# Designing a minibinder for the PRDM9 SET domain

A tryptophan on one of the target's strands is the landmark of this site, with a short acidic helix and a small loop just before it in the chain. The target is the SET domain of the zebrafish histone-lysine N-methyltransferase PRDM9, and its designed partner is a 74-residue minibinder.

Target sequence: QGLVIGRSSISHAGLGVFNQGQTVPLGMHFGPFDGEEISEEKALDSANSWVICRGNNQYSYIDAEKDTHSNWMKFVVCSRSETEQNLVAFQQNGRILFRCCRPISPGQEFRVWYA

Starting binder: GIRVDPEAFERLEPSQQRVIRRLIRRVEKFAKPNPAAANNLLASARSALRDVARRDPDLQRALDQIADQTREMM

Predicted starting complex, target first:
Amino acid sequence: QGLVIGRSSISHAGLGVFNQGQTVPLGMHFGPFDGEEISEEKALDSANSWVICRGNNQYSYIDAEKDTHSNWMKFVVCSRSETEQNLVAFQQNGRILFRCCRPISPGQEFRVWYA
Amino acid sequence: GIRVDPEAFERLEPSQQRVIRRLIRRVEKFAKPNPAAANNLLASARSALRDVARRDPDLQRALDQIADQTREMM
């Protein structure tokens, strides 16, 4: 415990996730991002879904709209540039993970981007 | 609408073409009314395609073109 959800410092992003605990060290992993598998057709209308690499050029979609099929990671905002990110999103074995790429001090907002 | 290099797109694997087409449609839908969602969709696609795009300049270019044009729409 050490995460709090609040109003994001990024304009028009809604909610965000803030570190309220100890500094998150470089290289720490979070995950997996939780979601419900949905069809490609449902994914077209979903604001809160992610495409998943299943390997061998196979892809599927998960949706985090329902609280019963999601976790706190859906509230982590995407940064607007590489200079603002402190988490990198990546996928391993069909799971979405966030890896800390810049230490996150208490009070700072989590901001994710990809490499 | 969002456009990517057609020759680069045609060289992609069919499943990657489908992800790219759907990404474009999803981003075009959300870029103005919900920019945060559009950014999430971009991050999702890039994370799913990261390893392949690192070795495939055509795929990386397509993803970059989508991201740049999405930012312009927002």

All structures and binding outcomes described here are computed by a model, and none is measured.

At the start, binder helix 2 runs along target E40, L44, D45 and Y59, while helix 3 lies against target W50, V51, A89 and W113. Each candidate is made from, and compared with, the parent sequence, meaning the best design up to that point.

## The acidic helix and nearby loops

What does Q16Y/R26A, a pair of mutations in binder helix 2, do?

It comes out far behind in the prediction and is dropped. Binder Y16 keeps the glutamine's hydrogen bond to target N57 and adds packing against N57 and Y59. Binder R26 lies against target L44 and Y61 and hydrogen bonds to S49 and the backbones of A43 and S49, whereas alanine holds no lasting contact. Losing that long side chain is the likely cause, although the paired mutations cannot be judged separately.

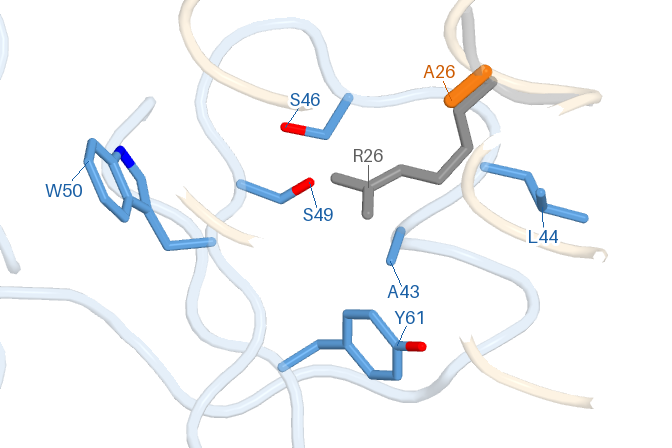
R26A is shown with the old side chain in gray, the new one in orange, and target residues including A43, L44, S49 and Y61 in blue. The close-ups each come from a single predicted structure, whose polar contacts are dashed; only those that persist from model to model count as bonds in the text.

How does L41H in binder helix 3 fare?

This mutation is predicted to improve binding, and it enters the parent sequence. The leucine only grazes target S46 and S49, while histidine hydrogen bonds to the backbone of S46 and rests against A47. A ring with polar nitrogens probably suits this loop because it can pair with backbone groups, as leucine cannot. Elsewhere, binder R18 loses its salt bridge to target E40, and binder R50 no longer sits near the like charge of target R99.

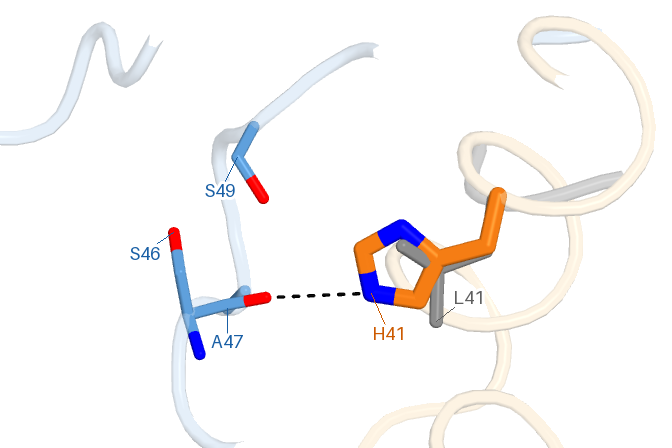
L41H appears beside target S46, A47 and S49.

What if N40G removes the neighboring side chain?

The prediction is about the same, so the asparagine stays. Binder N40 leans on target C78, which glycine hardly reaches, while binder N39 and L42 gain packing against target W113. Either the C78 contact is worth little or the new contacts offset its loss.

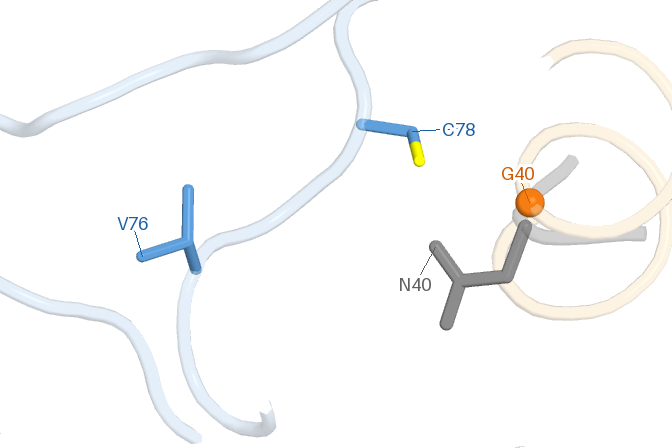
N40G is drawn with target V76 and C78.

Does reversing a charge in helix 2 with R18D matter?

It is expected neither to help nor to hurt, and is not kept. In this parent sequence, binder R18 only brushes target E40, and aspartate makes no sustained contact. The position seems too loosely engaged for its charge to count.

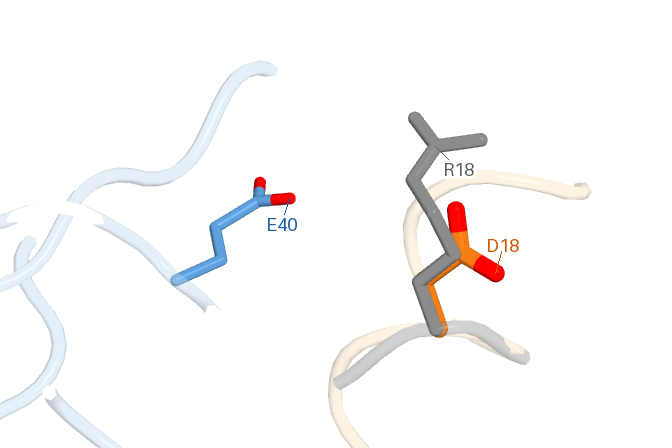
R18D is shown near target E40.

## The strands and the target's C-terminal end

What happens with A48Y in binder helix 3?

The candidate is far less likely to bind, by the model, and is discarded. Binder A48 sits directly against V51 on a target strand. With tyrosine there, the model cannot place the binder reliably, so there are no new contacts to interpret. A reasonable inference is that the space fits a methyl group but not an aromatic ring.

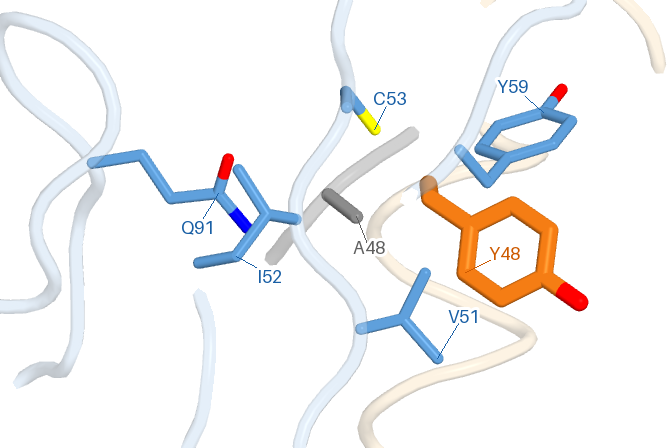
A48Y is shown among target V51, I52, C53, Y59 and Q91.

And F30V/A48W, which alters both helix 2 and helix 3?

This pair is expected to reduce affinity sharply, and the parent sequence stands. Binder F30 ordinarily covers target D45, S46 and A47, and binder A48 meets target V51, but the candidate has no trustworthy bound arrangement. Crowding at position 48 would agree with the tyrosine result, though the smaller side chain at position 30 may also contribute.

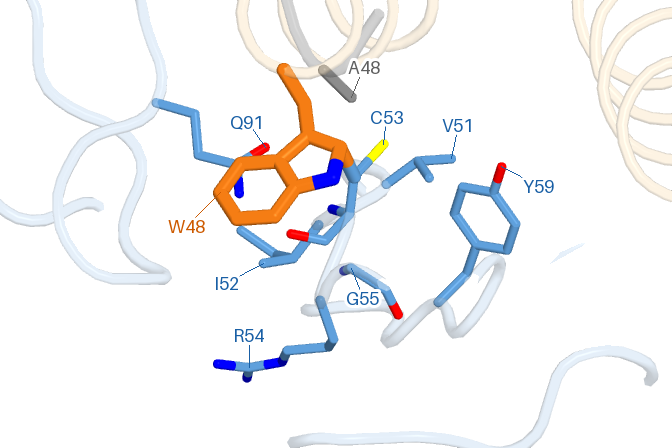
A48W appears with target residues including V51, C53, Y59 and Q91.

What comes of R50W, further along helix 3?

It comes out ahead in the prediction and is carried forward with L41H. Both the arginine and the tryptophan lie against target A115, so the contacts do not explain the gain. An uncharged side chain may simply be more comfortable beside this small nonpolar residue.

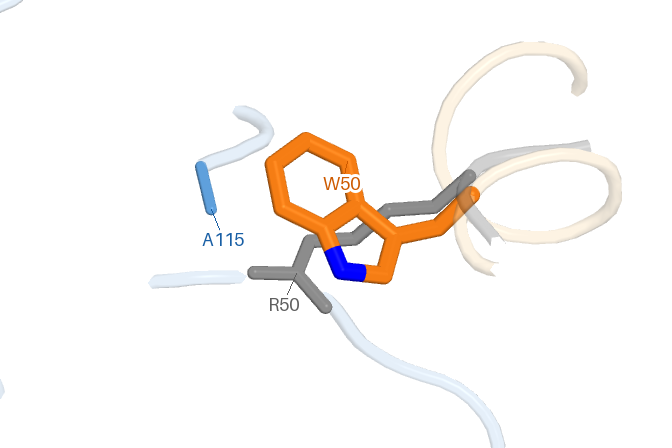
Binder mutation R50W is drawn next to target A115.

How does the model respond to N39A, early in helix 3?

Predicted binding is essentially unchanged, and the mutation is left out. Alanine touches target C78 and W113 just as asparagine does, which suggests that the amide group adds little.

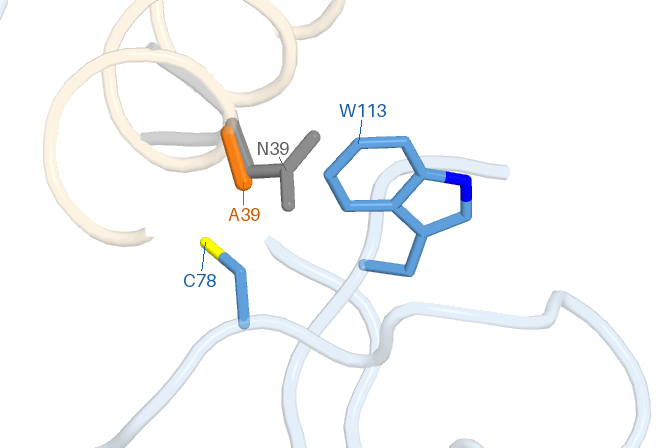
N39A is shown with target C78 and W113.

What about S47N, a larger polar side chain in helix 3?

It is predicted to impair binding, so serine remains. Binder S47 rests on target A89 and hydrogen bonds to Q91. Asparagine trades that bond for one to the backbone of target F90 and packs against target W50, A89 and F90, while further contacts appear earlier in the helix. The broader contact does not pay, perhaps because serine's small size or its bond to Q91 matters more.

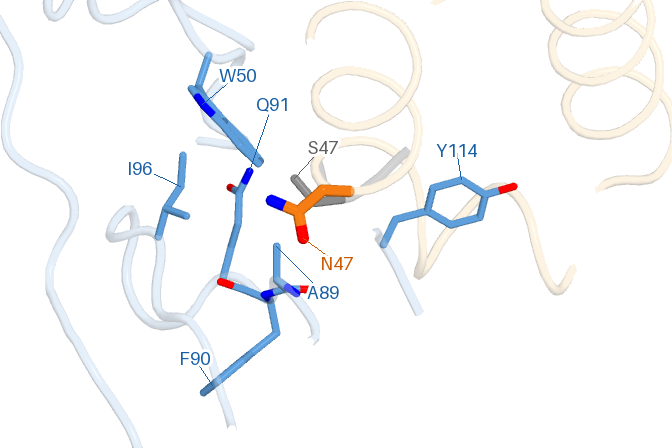
S47N appears among target residues including W50, A89, F90 and Q91.

Does lengthening binder position 40 with N40Q make a difference?

The candidate comes out level in the prediction and is not adopted. Here the asparagine only skims target A47 and C78. Glutamine reaches further, hydrogen bonding to the backbone of target S49 and settling against target W50 and C78. The cost of ordering a flexible polar side chain and stripping away its water may cancel the benefit.

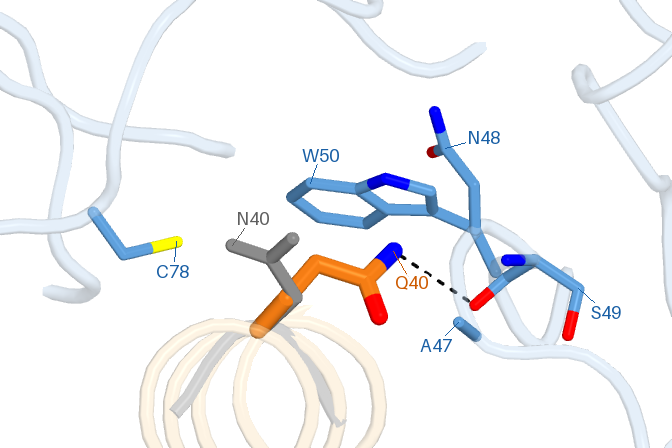
N40Q is drawn with target A47, N48, S49, W50 and C78.

## The edges of the interface

What is the effect of S15A near the start of helix 2?

Expected affinity hardly moves, and the parent sequence keeps its serine. Alanine gives up the hydrogen bond to the backbone of target N57 but still sits against N57 and Y59. That bond therefore looks dispensable.

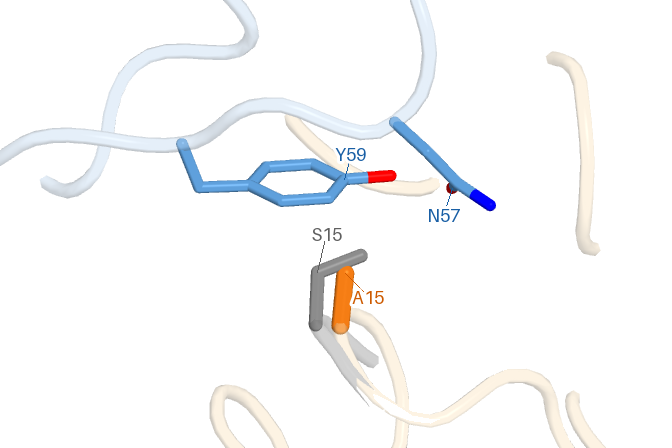
S15A is shown beside target N57 and Y59.

How about E13R, in the binder loop before that helix?

By the model, this candidate is about as likely to bind as the parent sequence, and it is set aside. Arginine lies against target N57, which glutamate scarcely reaches. A flexible contact with a neutral loop residue apparently offers little.

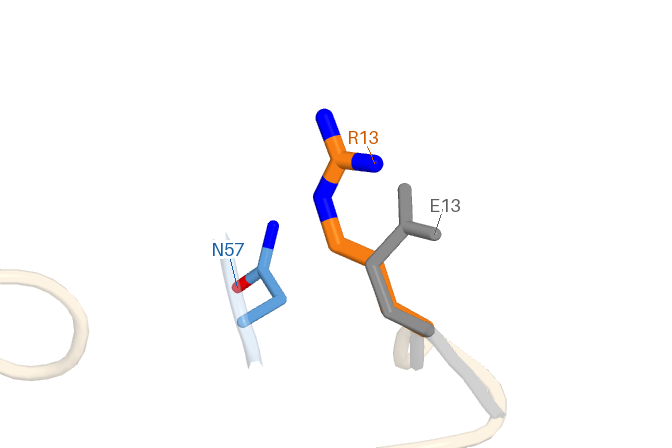
E13R appears near target N57.

What does R71W do in binder helix 4?

It makes no clear difference to predicted binding and is not retained. The arginine is only in glancing contact with target R80 and W113, whereas tryptophan packs against both. Aromatic rings often pair well with such side chains, so the contacts alone do not account for the flat result.

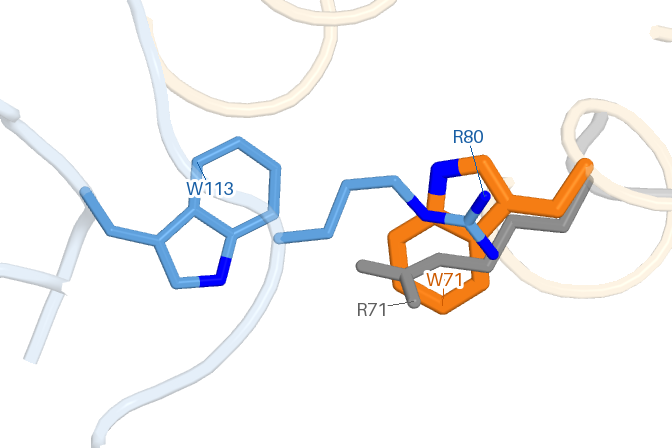
R71W is drawn with target R80 and W113.

What if W50H gives binder position 50 a smaller ring?

The prediction stays roughly even, and tryptophan is kept. Histidine loses the packing against target A115 and finds no steady partner. This hints that the earlier gain from R50W owes more to removing arginine than to anything tryptophan touches.

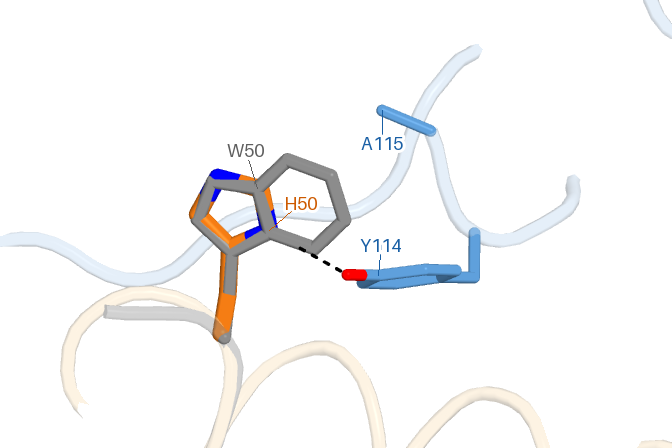
Binder mutation W50H is shown with target Y114 and A115.

## Around target L44, A47 and R80

Where does R26Y in helix 2 leave the design?

It is predicted neither to improve nor to impair binding, so arginine stays. Tyrosine gives up the arginine's hydrogen bonds to target A43 and S49 and its contact with Y61. It still reaches target L44, however, and both packs against S46 and bonds to its backbone. Binder R22, K29 and H41 also gain hydrogen bonds to the target backbone. Set beside Q16Y/R26A, this suggests that position 26 needs reach and a polar tip more than a positive charge.

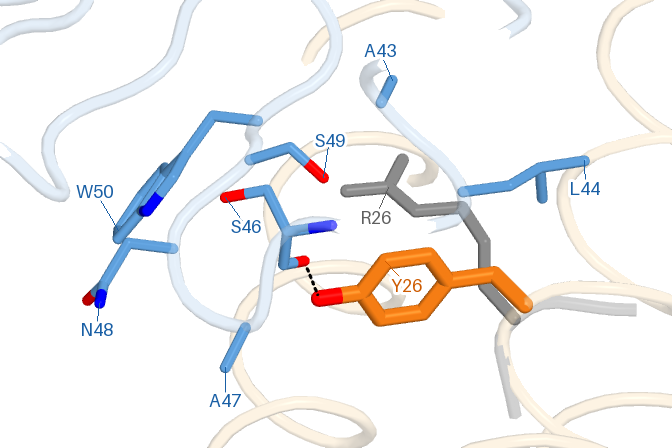
R26Y appears with target residues including A43, L44, S46 and S49.

And R71K, which keeps the charge in helix 4?

Affinity is expected to be much the same, and the mutation is passed over. Like arginine, lysine only brushes target R80 and W113. Together with R71W, this marks position 71 as apparently tolerant.

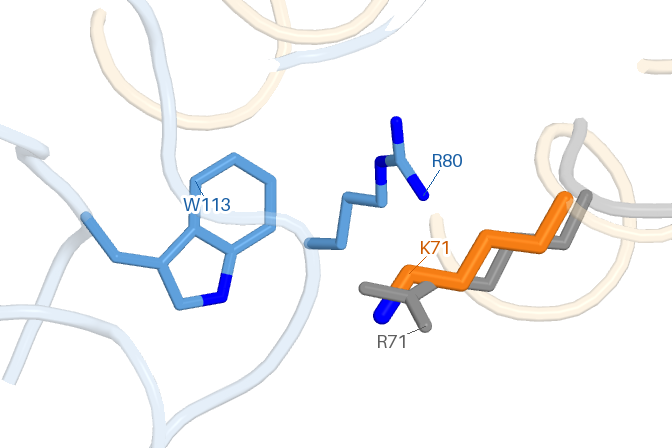
R71K is shown near target R80 and W113.

What follows from R22T/N40R, with one mutation in helix 2 and one in helix 3?

The pair is expected to enhance affinity, and both mutations join the parent sequence. Binder T22 replaces the arginine's salt bridge to target E40 with a hydrogen bond and stays against L44 and Y61. Binder N40 only grazes target A47 and C78, but R40 hydrogen bonds to the A47 backbone and lies along target N48, W50 and C78. Binder A36 also gains contact with target A13.

Arginine's length and flat, charged tip may suit a patch that offers both backbone oxygens and an aromatic ring. Still, neither mutation is tested alone, and N40Q shows that added contacts here need not raise predicted affinity, so the credit belongs to the pair.

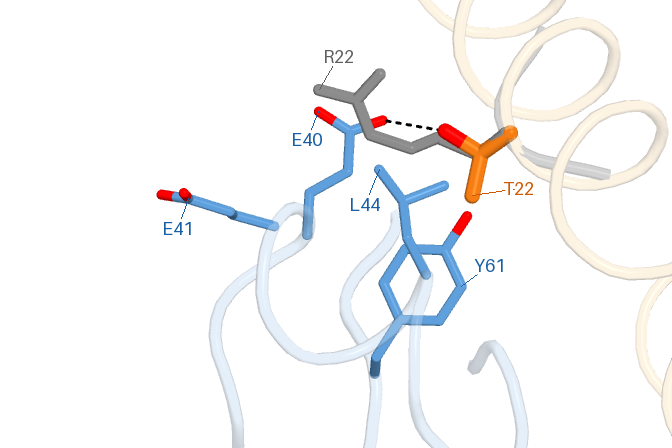
R22T is drawn with target E40, E41, L44 and Y61.

Does A37V, early in helix 3, change anything?

It ties, more or less, in the prediction, and alanine is retained. Both side chains rest on target A47, and valine's extra carbons find no new partner.

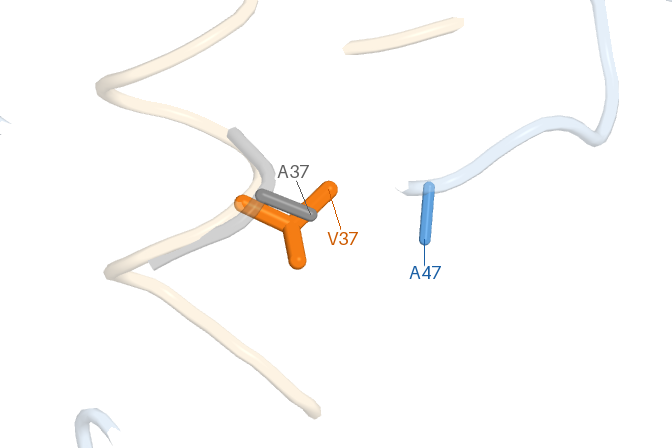
A37V is shown beside target A47.

## The interface as a whole

Which design comes out best overall?

It carries R22T/N40R/L41H/R50W. It comes out far ahead of the starting binder in the prediction, and its interface is modelled with confidence.

Final sequence: GIRVDPEAFERLEPSQQRVIRTLIRRVEKFAKPNPAAANRHLASARSALWDVARRDPDLQRALDQIADQTREMM

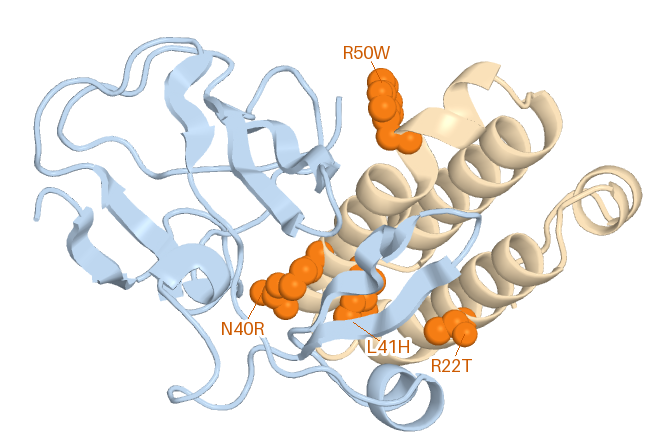
The final complex is shown with the target in pale blue, the binder in pale orange, and side chains that differ from the start as orange spheres.

What does this target want from a binder?

Along the target's acidic helix and the following loop, the predictions favor side chains that combine packing with hydrogen bonds, often to the backbone. Histidine serves at binder position 41, and either arginine or tyrosine at position 26. Threonine at 22 and arginine at 40 are favored as a pair. Binder F30 covers the loop and binder S44 bonds to the backbone of target V51, though neither is tested alone.

Against the target's strands, the predictions favor small residues: alanine at binder position 48, facing V51, and serine at 47, bonding to Q91. At binder position 50, tryptophan is preferred to arginine, and histidine does about as well as tryptophan. Binder positions 13, 15, 18, 37, 39 and 71 tolerate the mutations tried without a predicted gain.

The predictions argue against a bulky aromatic at 48, asparagine at 47 and, probably, shortening position 26 to alanine. Overall, they favor a binder that reaches into the target's loop with polar groups and stays compact where it crosses the strands.